# Tuning a minibinder against Ribonuclease HI

A phenylalanine presents its flat, greasy ring on one strand of Ribonuclease HI from Fructobacillus, an enzyme that cuts the RNA in RNA–DNA hybrids. Here we compare mutants of an 80-residue minibinder modelled against that ring and the surface around it. All structures and binding effects are computed, and however plausible, none has been measured.

Target sequence: MIRLAIDAAYQKDSHHASAGLVLVQDGQQYQKKVRLAGCEDNHKAEFLALLWAIKSELAILKTSQLVEIISDSKILVSSMQKGYAKHYQKEVDLILALLPNPDLTFYTWVSDRKNQGPHHLAMQALQD

Starting binder: MVRTYEYGGHSYTVATKLHKVIDSNGNLVTKATFLVNRDLEEDDDTIHRDKKPGVYEMIVQEKDIEAIEKENVKKFAASQ

The predicted pose of the binder on its target:
């Protein structure tokens, strides 16, 4: 089983966005961060962060039937649980198409205080 | 779908996925996969979530899902 925690950081004035991931598998932890391209708002940044994380970790994700995705974005989690988003349907469709096993991928909301690992990584990438 | 349950002084979140499958008799039935986690407490964060969730799979009727989720929370809590 794989746990993939993600977060995005977003600067309103510059439209710069970044992402962080923490992946846990069999007691091993992997961390990555990135600057995201071209983002209109903070909510879209969360979807782009997830898309990046799946692309980045695709080889590892293919090794497990069960994946739990963890986010502090209620919009991201709710949209992925439903397979529907009013304003972000293209991003939802891309994520579902890229996931190795979307039928056994779970989406868990946590408060931002409980998602500090990916948040810290995203903030570091935003400073770079 | 996702629901939260209180049990034994702790909060638990159950995520449930439903699949149509064919049983050994050729009948179309609903199989549920339940993912059970104890919710993170004040001193926890995502990187301290190294304990495995409870994974439960069984044939269900959709009307029974909430009752089964509660039973799975009890089983999970007892395994901790």
């Amino acid at each position: 089983m794989i746990r993939l925690a993600i977060d995005a950081a977003y600067q309103k004035d510059s439209h710069h966005a970044s992402a962080g991931l923490v992946l846990v598998q069999d007691g091993q932890q992997y961390q990555k961060k990135v600057r995201l391209a071209g983002c209109e708002d903070n909510h879209k940044a969360e979807f782009l962060a997830l898309l990046w994380a799946i692309k980045s970790e695709l080889a590892i994700l293919k090794t497990s039937q069960l994946v739990e995705i963890i986010s502090d974005s209620k919009i991201l989690v709710s949209s992925m649980q439903k397979g529907y988003a009013k304003h972000y349907q293209k991003e939802v469709d891309l994520i579902l198409a890229l996931l190795p096993n979307p039928d056994l991928t779970f989406y868990t909301w946590v408060s931002d205080r409980k998602n500090q690992g990916p948040h810290h990584l995203a903030m570091q990438a935003l400073q770079d | 779908m996702v629901r939260t349950y209180e049990y034994g002084g702790h909060s638990y979140t159950v995520a449930t996925k439903l699949h149509k499958v064919i049983d050994s008799n050729g009948n179309l039935v609903t199989k549920a996969t339940f993912l059970v986690n104890r919710d993170l407490e004040e001193d926890d964060d995502t990187i301290h979530r190294d304990k495995k969730p409870g994974v439960y799979e069984m044939i269900v009727q959709e009307k029974d899902i909430e009752a089964i989720e509660k039973e799975n929370v009890k089983k999970f809590a007892a395994s901790q």

A script chooses the edits and applies them to the template, meaning the best design so far. Edited positions always belong to the binder, and target residues are marked as such.

## K17H

K17, on the binder's second strand, hydrogen-bonds to the backbone of target T105 and rests against the phenylalanine, target F106. Can histidine do the same job?

Result: The mutant ranks worse and is set aside. It has no reliably modelled pose, but histidine may be too short and rigid to reach that backbone.

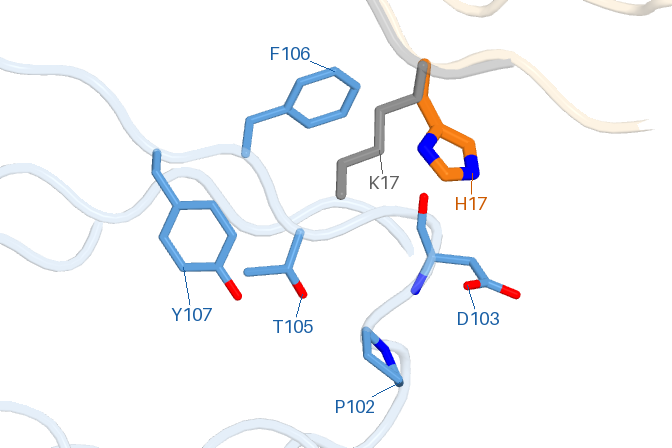
K17H laid onto the template's pose near target T105 and F106, with the old side chain gray, the new one orange and target residues blue. Dashes in these pictures mark polar contacts in a single prediction; only those that persist from model to model count as bonds in the text.

## A15W/P53E

A15, also on the second strand, touches target F106, while loop residue P53 lies against target M1. What happens with tryptophan and glutamate in their places?

Result: Predicted affinity decreases, and the template stays. The calculation settles on no clear pose. Crowding by tryptophan or loss of proline's nonpolar contact could be responsible.

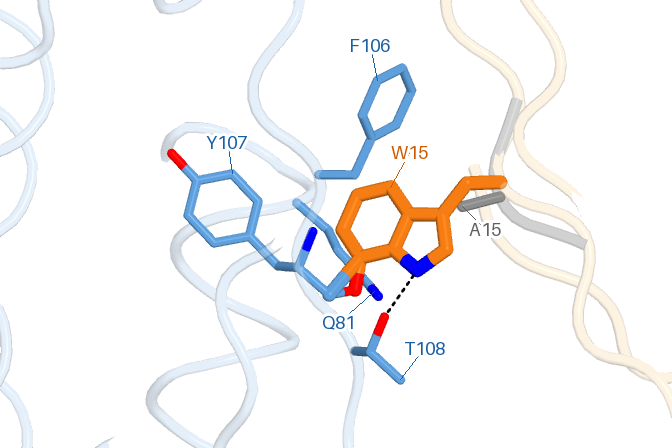
A15W beside target Q81, F106 and T108.

## R49L

R49 sits in the binder's long loop and makes no consistent contact with the target. Does leucine change anything?

Result: The edit is predicted to stabilize the complex greatly, and it enters the template. L49 nestles against target A5, V22 and V24, and its backbone hydrogen-bonds to target R3. Its neighbors T46, I47 and H48 gain hydrogen bonds to target Q116, K114 and R3, respectively. Leucine probably suits this nonpolar patch better than charged arginine, anchoring the surrounding loop.

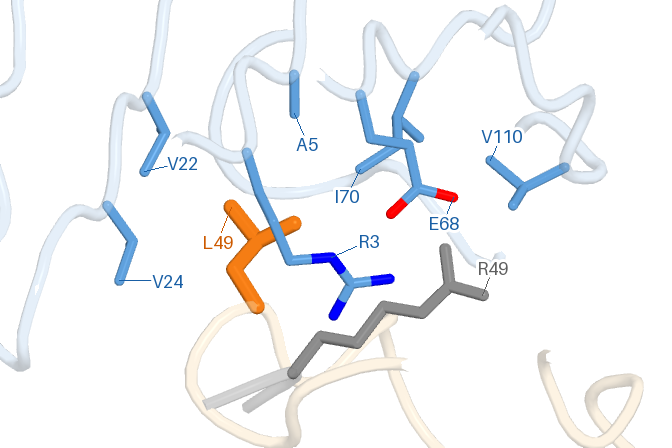
R49L with target R3, A5, V22 and V24.

## L49Y/V55Y

L49 now covers that patch, and V55, on the fourth strand, touches target L66. How do two tyrosines compare?

Result: The calculation strongly disfavors the pair, so neither is kept. No dependable pose emerges. The larger rings may not fit, though either edit could account for the loss.

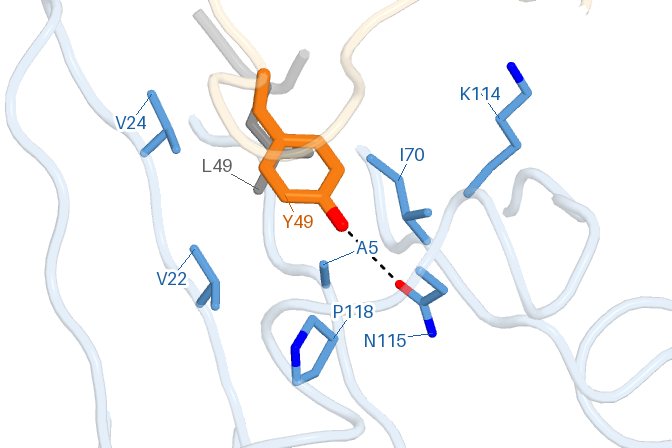
L49Y near target A5, V22, V24 and I70.

## L35E

From the third strand, L35 leans on target E68 and F106. What does a glutamate do here?

Result: Predicted affinity decreases sharply, and leucine stays. The pose is uncertain, but a negative charge would plausibly repel target E68 and make a poor partner for the phenylalanine ring.

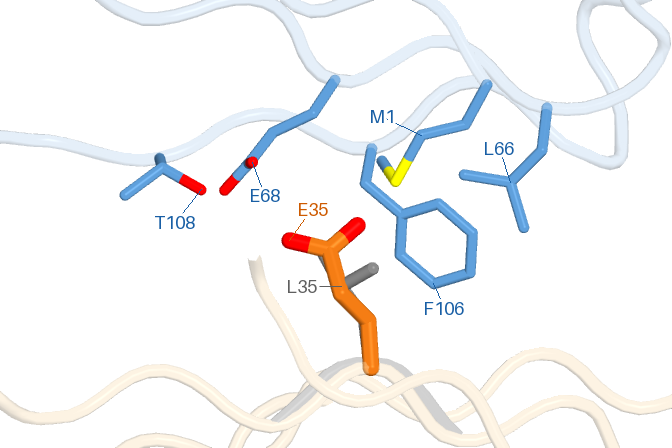
L35E laid onto the template's pose beside target E68 and F106.

## I47E/H48I

In the loop, I47 touches target I70 and shares a backbone-to-backbone hydrogen bond with target K114. The backbone of H48 bonds to target R3. What if the isoleucine shifts along one place, leaving glutamate behind?

Result: This mutant ranks far better and becomes the template. I48 keeps the bond to target R3, takes over the one to target K114, and contacts target I70 and V110. E47 lies along target K114 and Q116 and bonds to the backbone of target Q116 and G117, while binder T46 loses its bonds in that area. The pair seems to match nonpolar surface with isoleucine and backbone amides with a carboxylate, but the contributions cannot be separated.

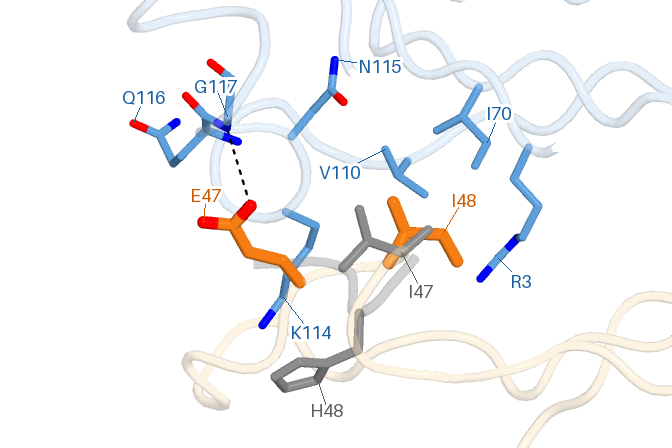
I47E/H48I among target I70, V110, K114, Q116 and G117.

## D45N

Loop residue D45 only grazes target K114. Does swapping it for neutral asparagine matter?

Result: The ranking is essentially unchanged, and so D45 remains. Asparagine is just as peripheral, suggesting that the charge contributes little.

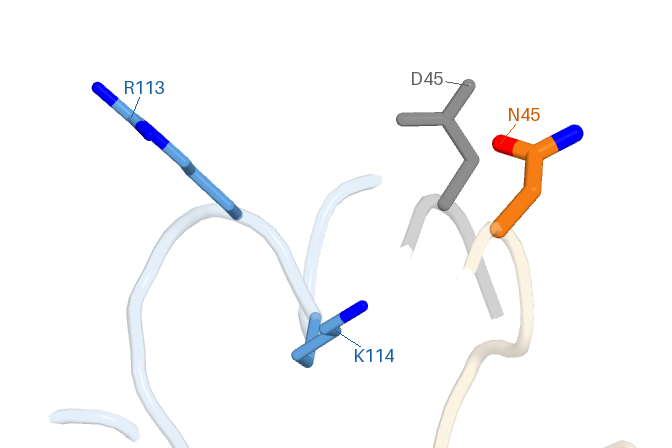
D45N near target R113 and K114.

## D43V/K51R

Within the loop, D43 has no lasting partner on the target, and K51 hydrogen-bonds through its backbone to target R3. How do valine and arginine fare?

Result: Predicted affinity holds about level, and neither edit is adopted. V43 finds no partner either, and R51 keeps the backbone bond. Binder I48 loses its bond to target K114 at no evident cost.

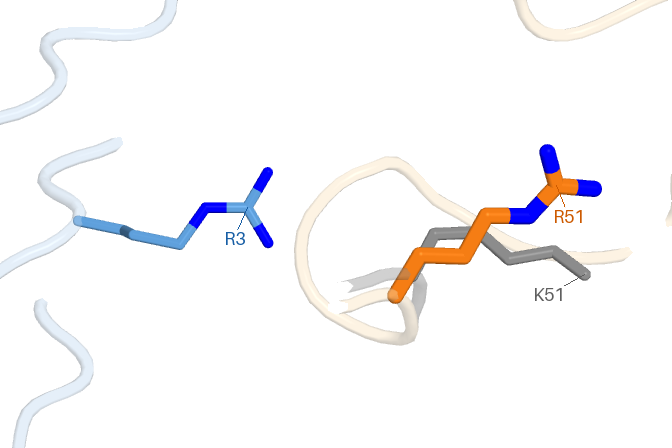
K51R beside target R3.

## D45I

D45 still sits at the fringe of target K114. Would a nonpolar isoleucine make a difference?

Result: The calculation has no real preference, leaving the template as it is. I45 also just brushes that lysine, so the position probably buries too little surface for its chemistry to count.

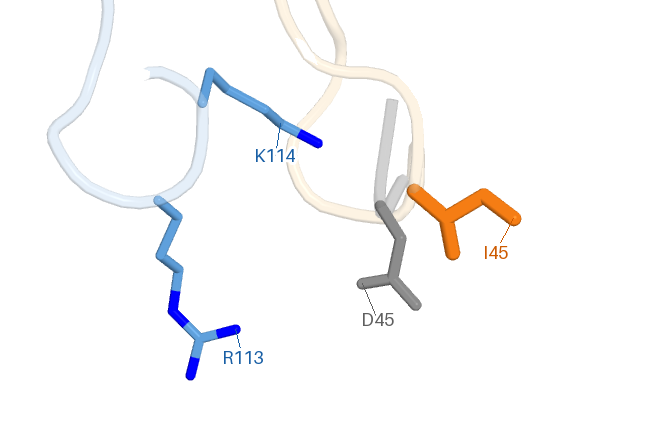
D45I near target R113 and K114.

## N37L

N37, on the third strand, hydrogen-bonds to target E68. Can leucine, similar in size, stand in?

Result: The edit is predicted to destabilize the complex severely and is dropped. L37 makes no sustained contact, binder H19 and T33 lose touch with target L104, and binder E41 loses its bond to target K114. The glutamate on the target likely needs a hydrogen-bond donor, which leucine's side chain lacks.

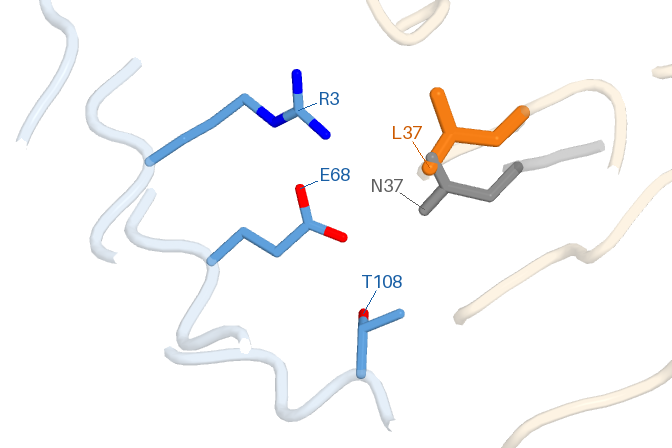
N37L with target R3, E68 and T108.

## K17Q/E47Y

K17 reaches target T105 and F106, while E47 bonds to the backbone of target Q116 and G117. What if both become uncharged?

Result: The mutant ranks far worse and is discarded. Q17 preserves lysine's contacts and also touches target D103. Y47 contacts only target K114, and binder I48 loses its bond to that residue. The missing glutamate bonds are a plausible cause, but neither edit is tested alone.

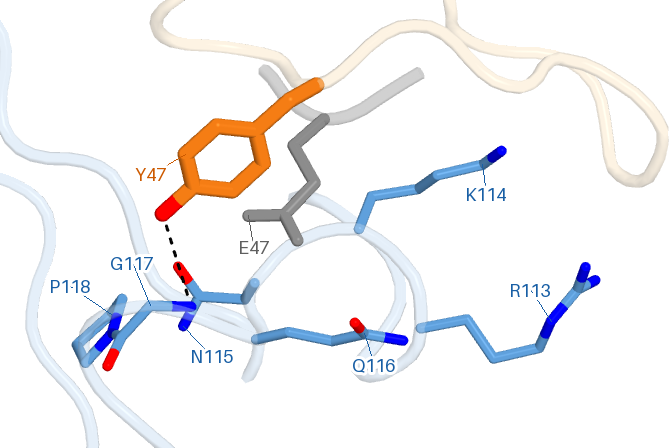
E47Y beside target K114, Q116 and G117.

## I48L

I48 fits against target I70 and V110, with backbone bonds to target R3 and K114. Is its isomer leucine equivalent?

Result: Leucine is disfavored by the calculation, so isoleucine stays. L48 keeps both nonpolar partners and adds target T108, but loses the bond to target K114. That bond also disappears in D43V/K51R without penalty, so the contacts alone do not explain the result. Isoleucine's branching near the backbone may help shape the loop.

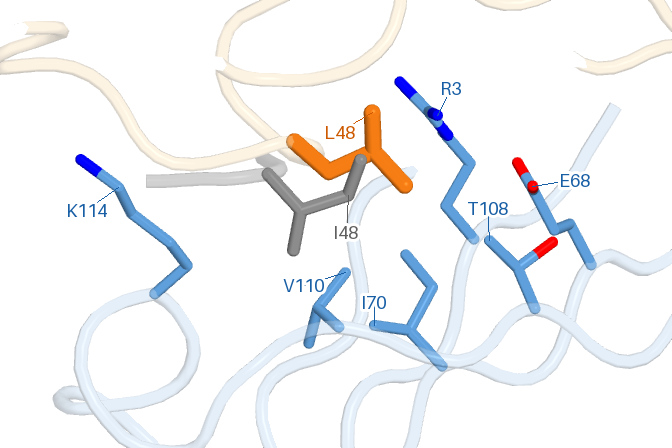
I48L among target I70, T108, V110 and K114.

## A15V/L35F

A15 and L35 both touch target F106, and L35 also meets target M1 and E68. How does this spot respond to larger nonpolar residues?

Result: There is a large decrease in predicted affinity, and the template stands. Both new residues still contact target F106, while F35 keeps target E68 and loses target M1. Despite new hydrogen bonds elsewhere, the added bulk may strain the fit.

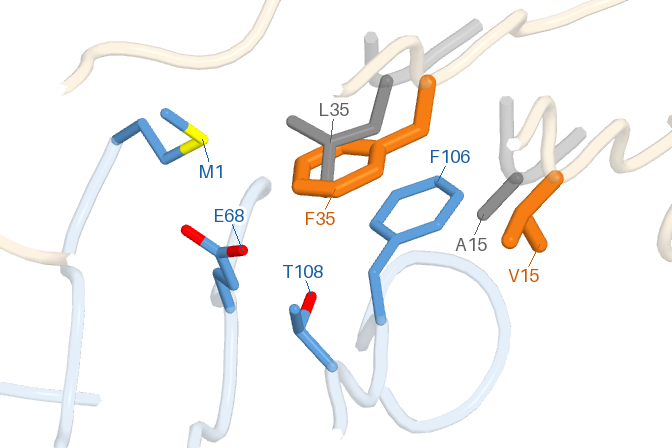
A15V/L35F around target M1, E68 and F106.

## K17R/D43N

K17 contacts target T105 and F106, whereas D43 has no regular partner. What comes of two conservative edits?

Result: Together they are predicted to destabilize the complex, and both are left behind. R17 keeps lysine's contacts and adds target D103, N43 remains unengaged, and binder I48 again loses its bond to target K114. These changes offer no clear explanation.

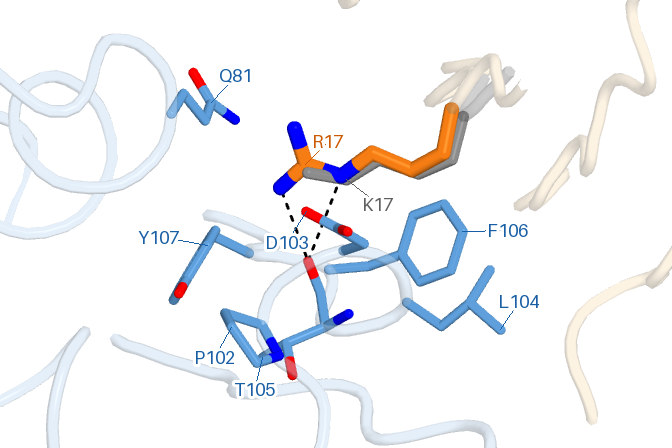
K17R near target D103, T105 and F106.

## K51T

K51 uses its backbone to hydrogen-bond to target R3. Does a threonine side chain alter the picture?

Result: Predicted affinity increases, and T51 joins the template. The backbone bond persists, and binder N37 gains a hydrogen bond to target R3. Removing a positive charge near that arginine may ease repulsion, consistent with the lack of gain from the mutant carrying K51R.

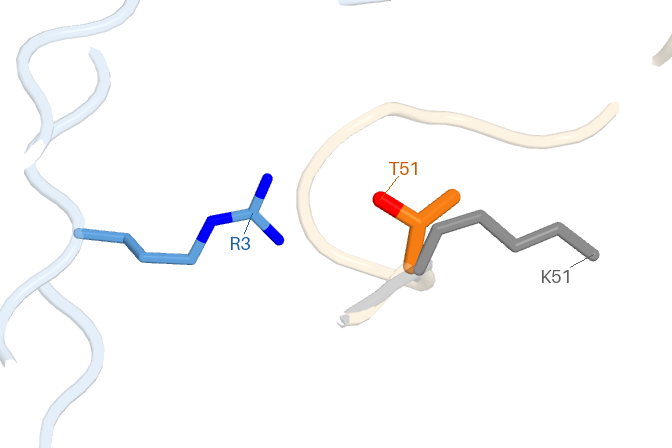
K51T beside target R3.

## A15I/D44W

A15 touches target F106, and the backbone of loop residue D44 bonds to target K114. What do isoleucine and tryptophan bring?

Result: The mutant ranks about the same and is not carried forward. Both contacts survive, and binder E47 regains a bond to the backbone of target Q116 that the current template lacks. Position 15 apparently tolerates some bulk, which casts suspicion on L35F in the A15V/L35F pair.

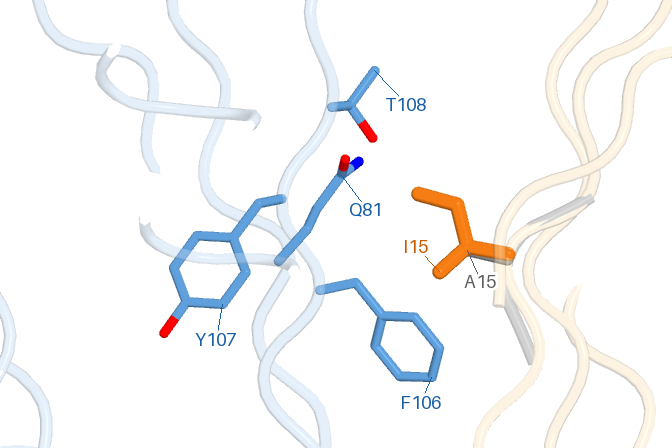
A15I near target Q81, F106 and T108.

## E47D

In this template, E47 rests against target K114 and Q116. How does the shorter aspartate compare?

Result: Predicted affinity hardly moves, and glutamate is retained. D47 trades those contacts for a hydrogen bond to the backbone of target Q116, so either acid seems to serve.

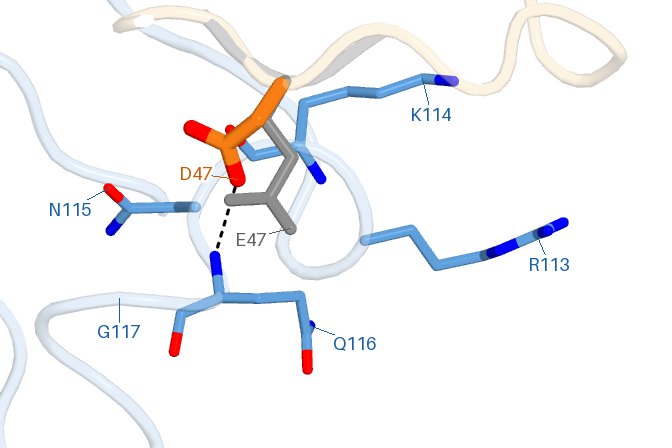
E47D beside target K114, Q116 and G117.

## T33V

T33, on the third strand, sits against target L104 and F106. Valine replaces its hydroxyl with a methyl group, but does that register?

Result: The two rank roughly level, so T33 stays. V33 keeps target F106 and loses target L104, suggesting that the hydroxyl is dispensable.

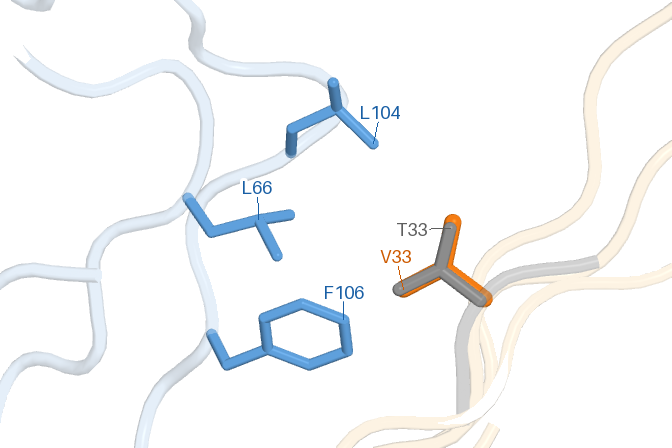
T33V with target L66, L104 and F106.

## What this target wants from a binder

The best design overall carries I47E/H48I/R49L/K51T and ranks far better than the start.

Final binder: MVRTYEYGGHSYTVATKLHKVIDSNGNLVTKATFLVNRDLEEDDDTEILDTKPGVYEMIVQEKDIEAIEKENVKKFAASQ

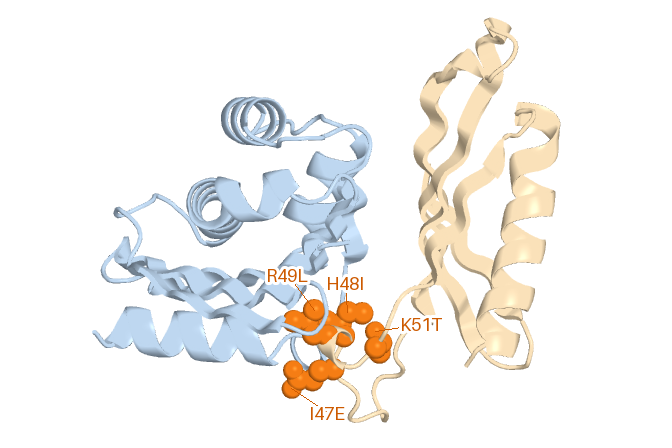
The final complex, with the target pale blue, the binder pale orange and side chains that differ from the start as orange spheres.

The predictions favor a loop anchored by aliphatic side chains: leucine at 49 against target A5, V22 and V24, and isoleucine, in preference to leucine, at 48 against target I70 and V110. They also favor an acid at 47 near target Q116, and neutral threonine over lysine at 51 beside target R3. Side chains at 43 to 45 appear to matter little.

On the binder's strands, the predictions favor surrounding target F106 with lysine at 17, leucine at 35, threonine or valine at 33, and alanine or isoleucine at 15, while asparagine at 37 hydrogen-bonds to target R3 and E68. They argue against histidine at 17, glutamate at 35 and leucine at 37. Aromatic residues at 15, 35, 47, 49 and 55 also look risky, although that warning rests only on paired edits.